Student: What surface does this 92-residue minibinder cover on its target, a putative pyridoxamine 5'-phosphate oxidase domain protein from Betaproteobacteria?

The target sequence is: MPESIFKQISLDILRLHQKAVHSLLATQCSDCPEIHSAVFITLNGRYYVWLEHNPQNEPDTGILLIETEDASTRLSWITSARTVEKKDKLHQRVTAALQRRLRATKETFIQAANSRLIELTPRQGRLTTADNRDYTLSPSDLMKALYPAKQTIEEFAL

The starting binder is: RRRRRRRRRRRRVRRLFKALARAYRFALEFAAAEMLRLDSARSFRRVAKSRAELVALFRRLRRAFAGGRATERDVYRVLKRIFKLLDLIQSQ

Folding the sequences together gives this model.
Amino acid sequence: MPESIFKQISLDILRLHQKAVHSLLATQCSDCPEIHSAVFITLNGRYYVWLEHNPQNEPDTGILLIETEDASTRLSWITSARTVEKKDKLHQRVTAALQRRLRATKETFIQAANSRLIELTPRQGRLTTADNRDYTLSPSDLMKALYPAKQTIEEFAL
Amino acid sequence: RRRRRRRRRRRRVRRLFKALARAYRFALEFAAAEMLRLDSARSFRRVAKSRAELVALFRRLRRAFAGGRATERDVYRVLKRIFKLLDLIQSQ
């Protein structure tokens, strides 16, 4: 992908992750699919979703869909999936990050005693921009868009 | 009581159907794009057939939903077929 095109879509990717709070998550484990609407956060290039009901099956694959409120920018991922155990230090870190995001977006989330935290690792993505152009995204593209090293404002202003 | 249980079930099915329709749209678009990259006539035909089967199954669900007869099981059946299509594509 040409660098100039990536700079354009990287802003769409970043804005989407700054603004979107809700996602659609479909998961699969041995022919036991589930589908949920859930709040998400992103940490270190992975997505974390709280499910209100305790799924009986350990998911291994996911489809994650994120869009702007008007659906003009849409990002879809095929992911691997796993449940994050409550004893894992990551669980506390992600829970704290989720609470900060909910306060910033004025969303409420009531954690059920049997709810579960699902980690989604992106594998293959598709971004649809407001002009209806589609882009294939890798996990590396996501990392570059979300965590750019020392980009100047002049590069984005062009 | 039976009316309340039926109403709750219908609301749940409606939510599930709307969510499924979004996953379905993604799966169709993804499969169409991946089919353009397949370099084997056999692989193309296998994916095209699986995609067509998904379309037929979703249309049946959509009709059942419009008639008020769709169930949660119907939704999960289509979702399972979505994952089968994605697995097939990935194995090509």

Tutor: It covers a face of strands and an adjoining loop. The target offers hydrophobic L24, I35, I63, L65 and I78, along with P33 and polar or charged residues such as Q28, D31, E67 and Q124. The binder meets them with helices 1 and 3. All structures and effects here come from computation, with nothing measured by experiment. Each trial is compared with the baseline, the best design so far.

Student: What does L79→I do in the binder's helix 3?

Tutor: The design ranks lower. L79 lies against the target's P33, E34 and I35. Isoleucine keeps P33 and I35 but misses E34, and the binder's K80 and F83 lose P33. Branching closer to the backbone may fit this spot less well.

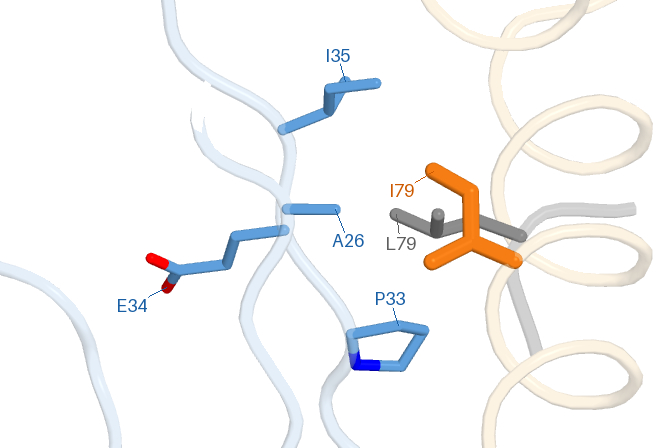
L79→I beside the target's P33, E34 and I35, with the old side chain gray, the new one orange and target residues blue. Throughout, dashed lines are the polar contacts of just the one model drawn; the description keeps to bonds found in a majority of the models.

Student: And R22→V, in helix 1?

Tutor: The modelled interface deteriorates sharply. R22 rests on the target's L24 and forms a salt bridge with its E67. Valine touches L24 and L65 but has no charge, so the missing bridge is a likely cause.

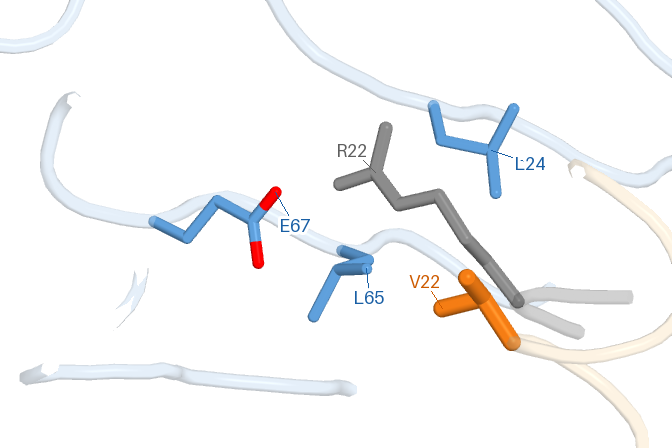
R22→V with the target's L24, L65 and E67.

Student: How about the larger hydrophobic side chain of R22→I?

Tutor: That ranks far lower too. Isoleucine meets the target's L65 but neither L24 nor E67, and the binder's F26 shifts away from the target's I63 and L65. Extra hydrophobic bulk apparently cannot replace arginine's reach and charge.

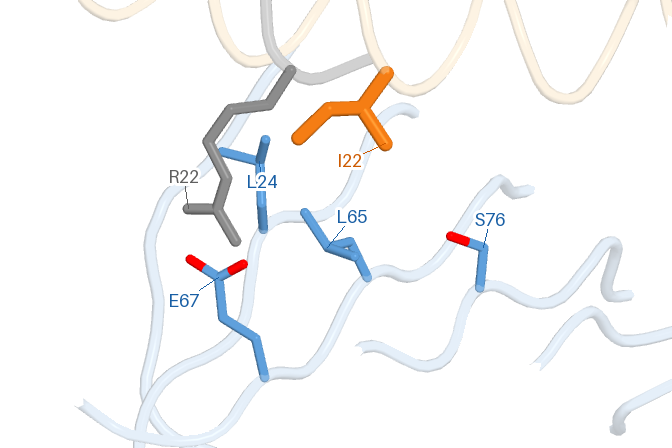
R22→I with the target's L24, L65, E67 and S76.

Student: What about F30→Y in helix 1 together with L79→F?

Tutor: Together they rank much lower. Tyrosine keeps F30's contacts with the target's I78 and Q124 but loses R126. F79 holds on to I35 and trades P33 and E34 for A26. The larger side chains may unsettle the fit, though neither can be blamed separately.

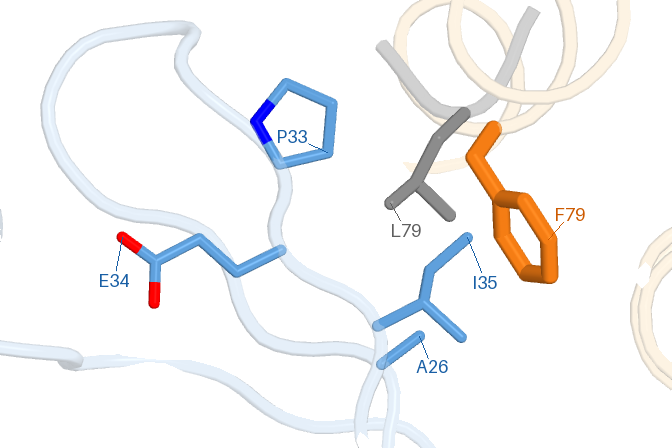
L79→F with the target's A26, P33, E34 and I35.

Student: Suppose L79→I is paired with K80→Y, also in helix 3.

Tutor: The modelled interface deteriorates greatly. I79 again misses the target's E34, while tyrosine lies against D31 and P33 as lysine does. The drop exceeds that of L79→I alone, suggesting that tyrosine adds a cost, although its contacts do not show why.

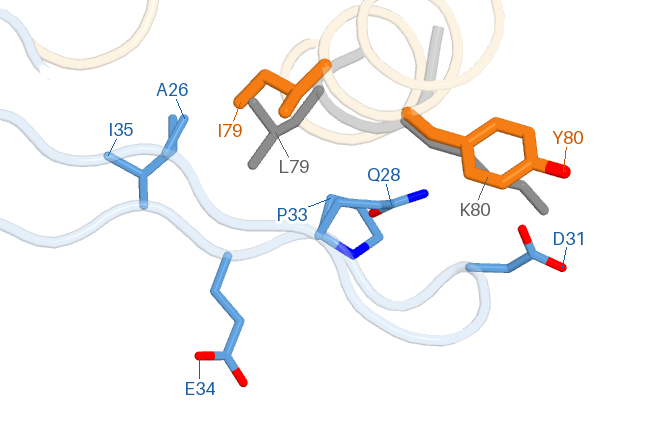
L79→I and K80→Y with the target's D31, P33, E34 and I35.

Student: What happens with R22→A?

Tutor: It ranks far below the baseline. Alanine only grazes the target's L65, giving up both L24 and the bridge to E67. Small and large hydrophobic replacements all fare badly and all lack that bridge, which points to the charge pair as important.

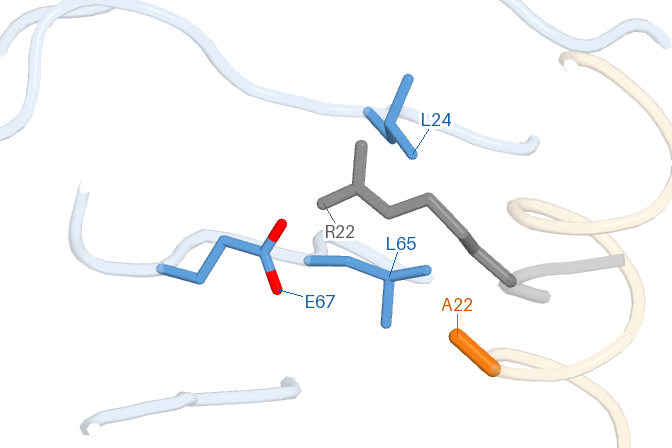
R22→A with the target's L24, L65 and E67.

Student: How do E34→Y in helix 1 and I82→M in helix 3 fare together?

Tutor: The pair ranks much lower. The binder's E34 brushes the target's Q124, whereas tyrosine finds no lasting partner. Methionine turns I82's faint contact with the target's I63 into a fuller one. These contacts do not explain so large a fall.

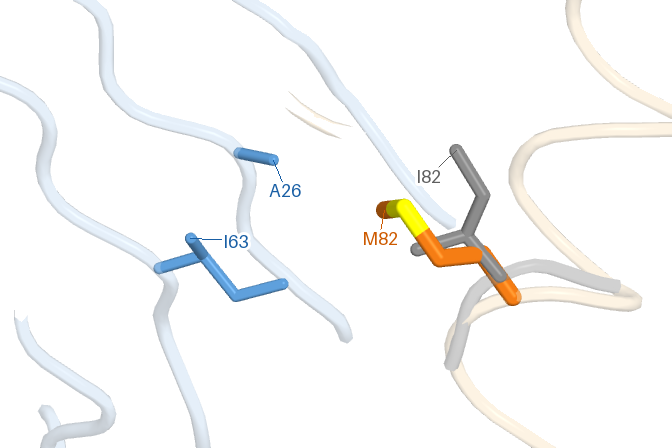
I82→M with the target's A26 and I63.

Student: And E34→Y alone?

Tutor: The modelled interface deteriorates, though by less. The light touch on the target's Q124 again disappears, so glutamate may suit this polar edge better than a ring does. The comparison also suggests that I82→M adds to the previous loss despite its fuller contact.

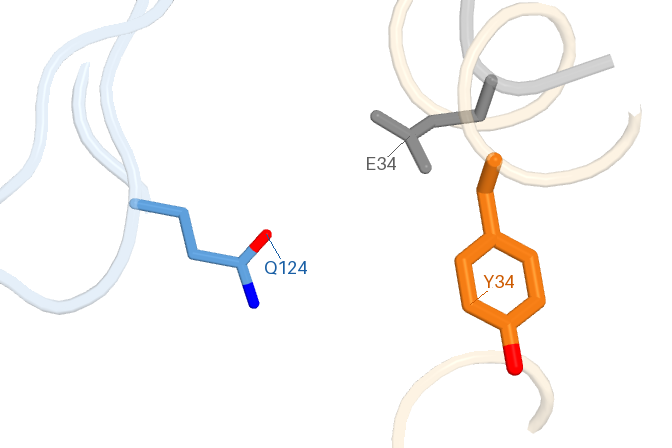
E34→Y with the target's Q124.

Student: What comes of G68→D in a binder loop, with Q90→L near the end of helix 3?

Tutor: This design ranks lower. Position 68 stays clear of the target either way, while leucine skims the target's I78 and R123, where glutamine has no stable contact. The contacts offer no clear cause. Glycine allows backbone shapes that other residues resist, so the loop might be strained, but that is a guess.

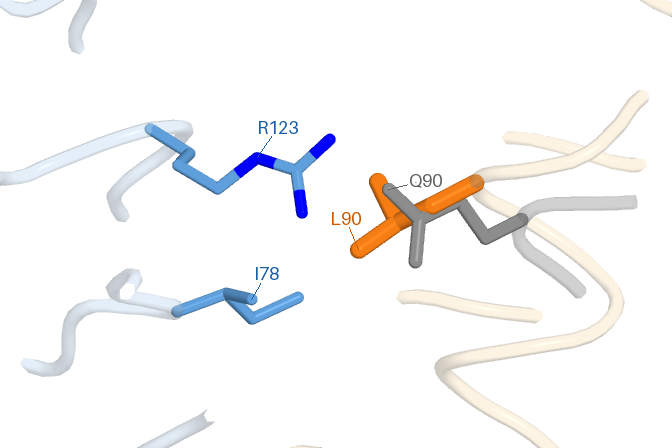
Q90→L with the target's I78 and R123.

Student: What about F26→Y in helix 1 with F83→R in helix 3?

Tutor: They rank far lower, and the binder can no longer be placed reliably. In the baseline, F26 covers the target's I63, L65, S76 and I78, and F83 nestles among A26, T27, Q28, P33, T61 and I63. Burying a hydroxyl or a charge could be costly, but their effects cannot be separated.

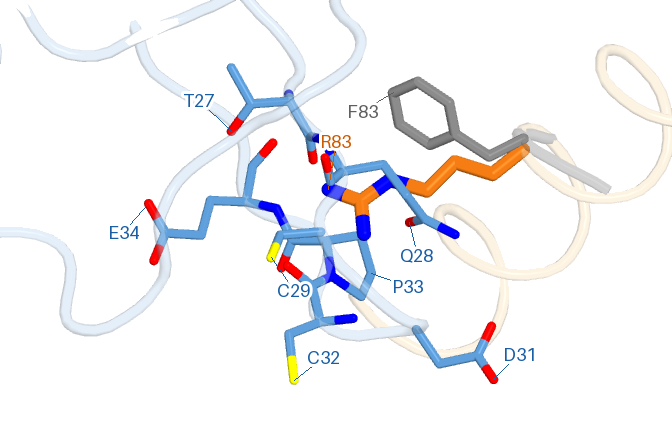
F83→R, with the variant laid onto the earlier design's pose, near the target's T27, Q28, D31 and P33.

Student: And R37→S in helix 1 with F83→T?

Tutor: Again the design ranks much lower, with its position on the target uncertain. R37 only brushes the target's T136, while F83 fills a broad site. Small, polar threonine is therefore the likelier cause, though the changes come together.

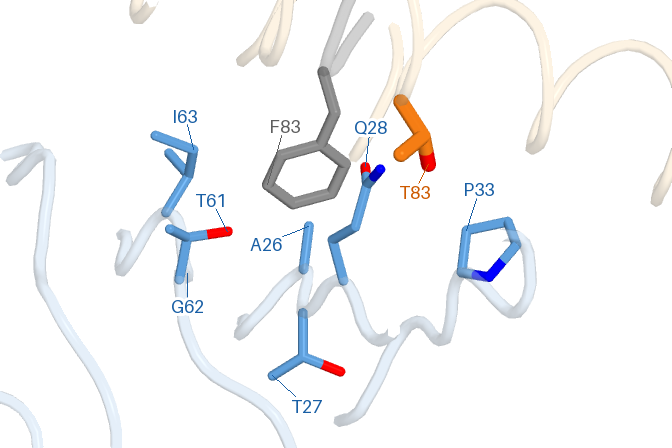
F83→T with the target's A26, T27, Q28, P33, T61 and I63.

Student: What does F83→L do by itself?

Tutor: The modelled interface deteriorates markedly. Leucine still reaches the target's T27, Q28 and I63 but loses A26, P33 and T61. Being hydrophobic seems insufficient here, as the broad, flat ring spans strands and loop in a way leucine does not.

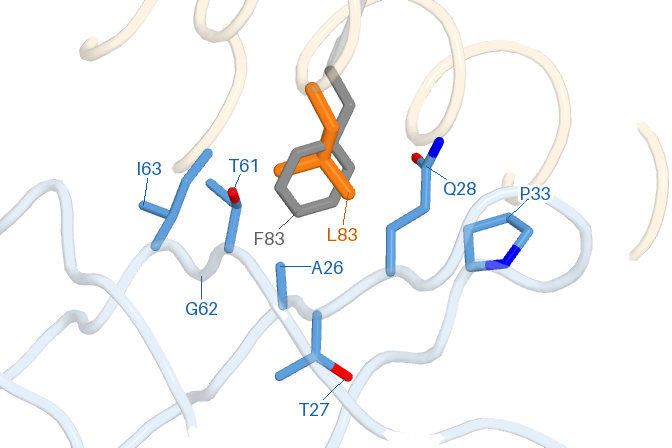
F83→L with the target's A26, T27, Q28, P33, T61 and I63.

Student: Further along helix 3, what about L86→E?

Tutor: It ranks far lower. L86 sits against the target's I63 and I78, and glutamate makes only glancing contact with them. A carboxylate beside isoleucines probably gives up water without finding a polar partner.

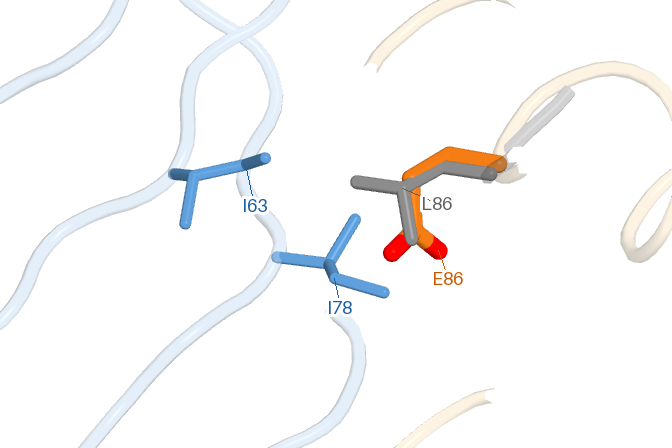
L86→E with the target's I63 and I78.

Student: How does F83→N fare?

Tutor: It ranks far beneath the baseline, and the model finds no dependable placement. Asparagine is small and polar, and presumably cannot fill the space between the target's A26, P33 and I63. With leucine, this single change supports the view that the site favors both the size and the hydrophobicity of phenylalanine.

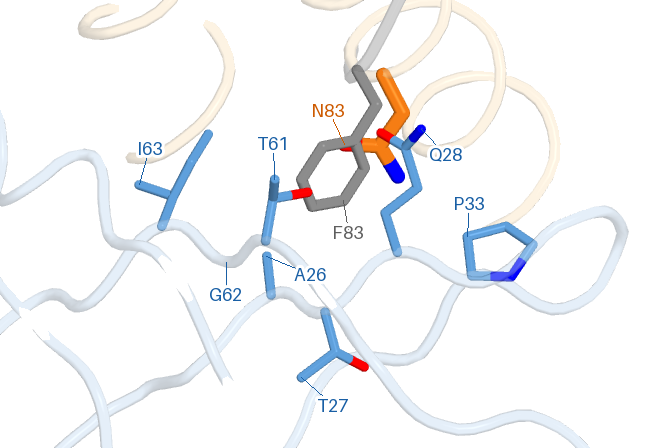
F83→N with the target's A26, T27, Q28, P33, T61 and I63.

Student: What about L20→Y and F30→I, both in helix 1?

Tutor: The modelled interface deteriorates steeply. L20 hardly reaches the target's I35, whereas tyrosine contacts A26, I35 and L65 and hydrogen-bonds to the A26 backbone. But I30 keeps only Q124, losing I78 and R126. The binder's A19 and R22 also leave the target's L24, and R22 comes near the similarly positive R74. The pair seems to shift the helix at a cost that outweighs the new bond.

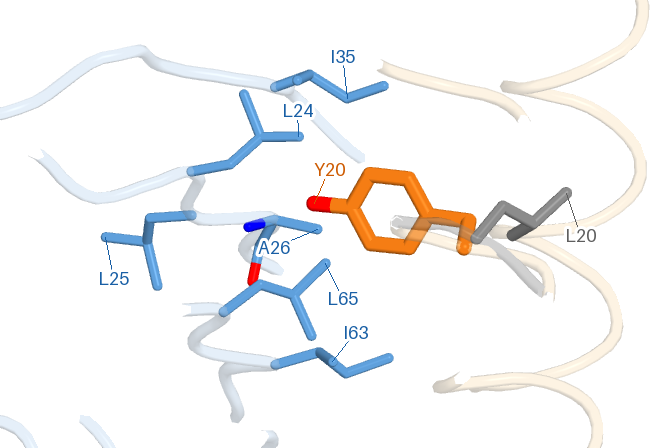
L20→Y, with the old binder laid onto the new pose, near the target's L24, A26, I35 and L65.

Student: And K80→D combined with Q90→L?

Tutor: The modelled interface improves, and both changes enter the baseline. Aspartate keeps lysine's contacts with the target's D31 and P33 and adds a hydrogen bond to Q28, despite sitting near D31's negative charge. Leucine now settles against the target's I78, which glutamine does not, extending the hydrophobic contact. Either could help, but neither is tested alone, and Q90→L also appears in a pair that ranks lower.

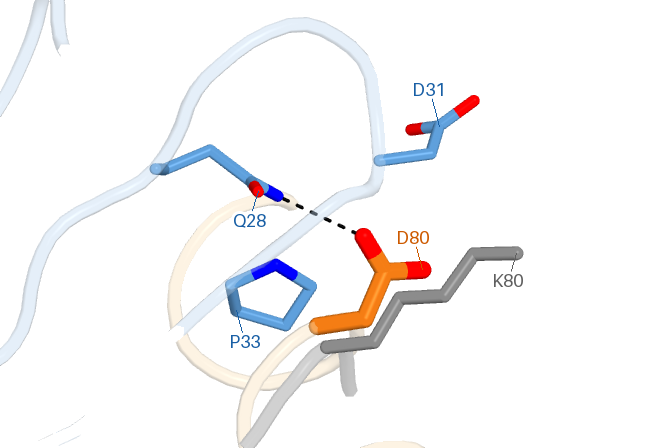
K80→D with the target's Q28, D31 and P33.

Student: On that baseline, what does A23→I do in helix 1?

Tutor: It ranks higher and is carried forward. Alanine only grazes the target's L65, while isoleucine reaches L24, I35 and I63, apparently filling spare room on the hydrophobic face. The binder's L16 takes over from A19 against I35, and its Y76 gains contact with the target's P33 and E34.

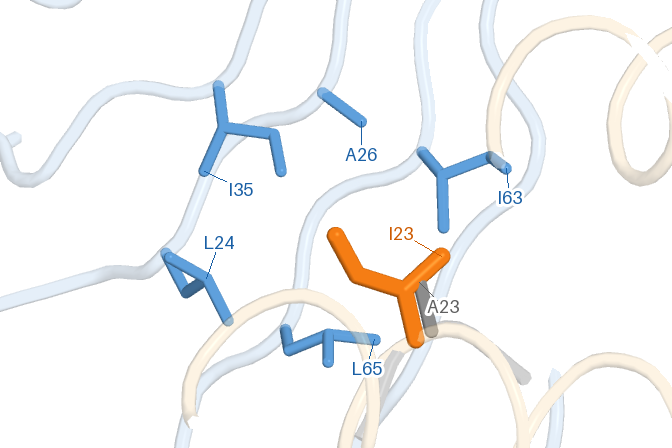
A23→I with the target's L24, I35, I63 and L65.

Student: Which design is best overall?

Tutor: The one carrying A23→I, K80→D and Q90→L. It ranks far higher than the start and its interface is predicted with confidence, though whether it really binds is unknown.

Its sequence is: RRRRRRRRRRRRVRRLFKALARIYRFALEFAAAEMLRLDSARSFRRVAKSRAELVALFRRLRRAFAGGRATERDVYRVLDRIFKLLDLILSQ

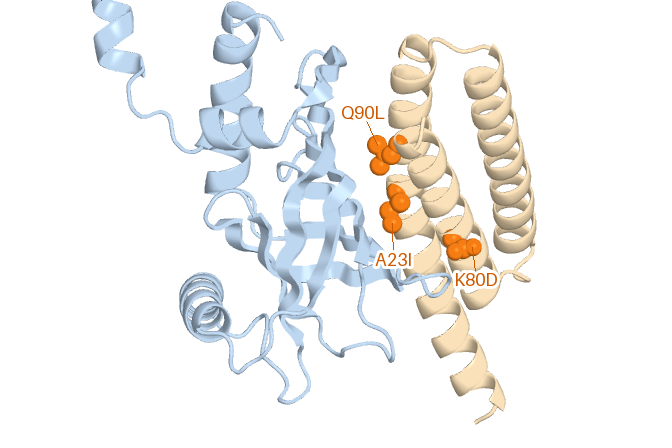
The whole final complex, with the target pale blue, the binder pale orange and side chains that differ from the start as orange spheres.

Student: So what does this target want from a binder?

Tutor: The predictions favor a well-fitted hydrophobic center with polar partners around it. On the binder's helix 3, that means phenylalanine at 83 between the target's A26, P33 and I63, leucine at 79 by P33 and I35, and leucine at 86 over I63 and I78. On helix 1, they favor isoleucine at 23 against L24, I35 and I63, and arginine at 22 paired with E67. The binder's F26 and F30 cover the region around the target's I78 and look worth keeping, though they are only changed in pairs.

At the edges, the modelled interface favors glutamate at binder position 34, which hydrogen-bonds to the target's Q124 in the final design. It also favors D80 by the target's Q28 and L90 by its I78, taken together.

The predictions argue against removing the charge at binder position 22, putting a smaller or polar side chain at 83, placing an acid at 86, or swapping leucine for isoleucine at 79. They also caution against pursuing a new contact or hydrogen bond at the expense of the surrounding fit.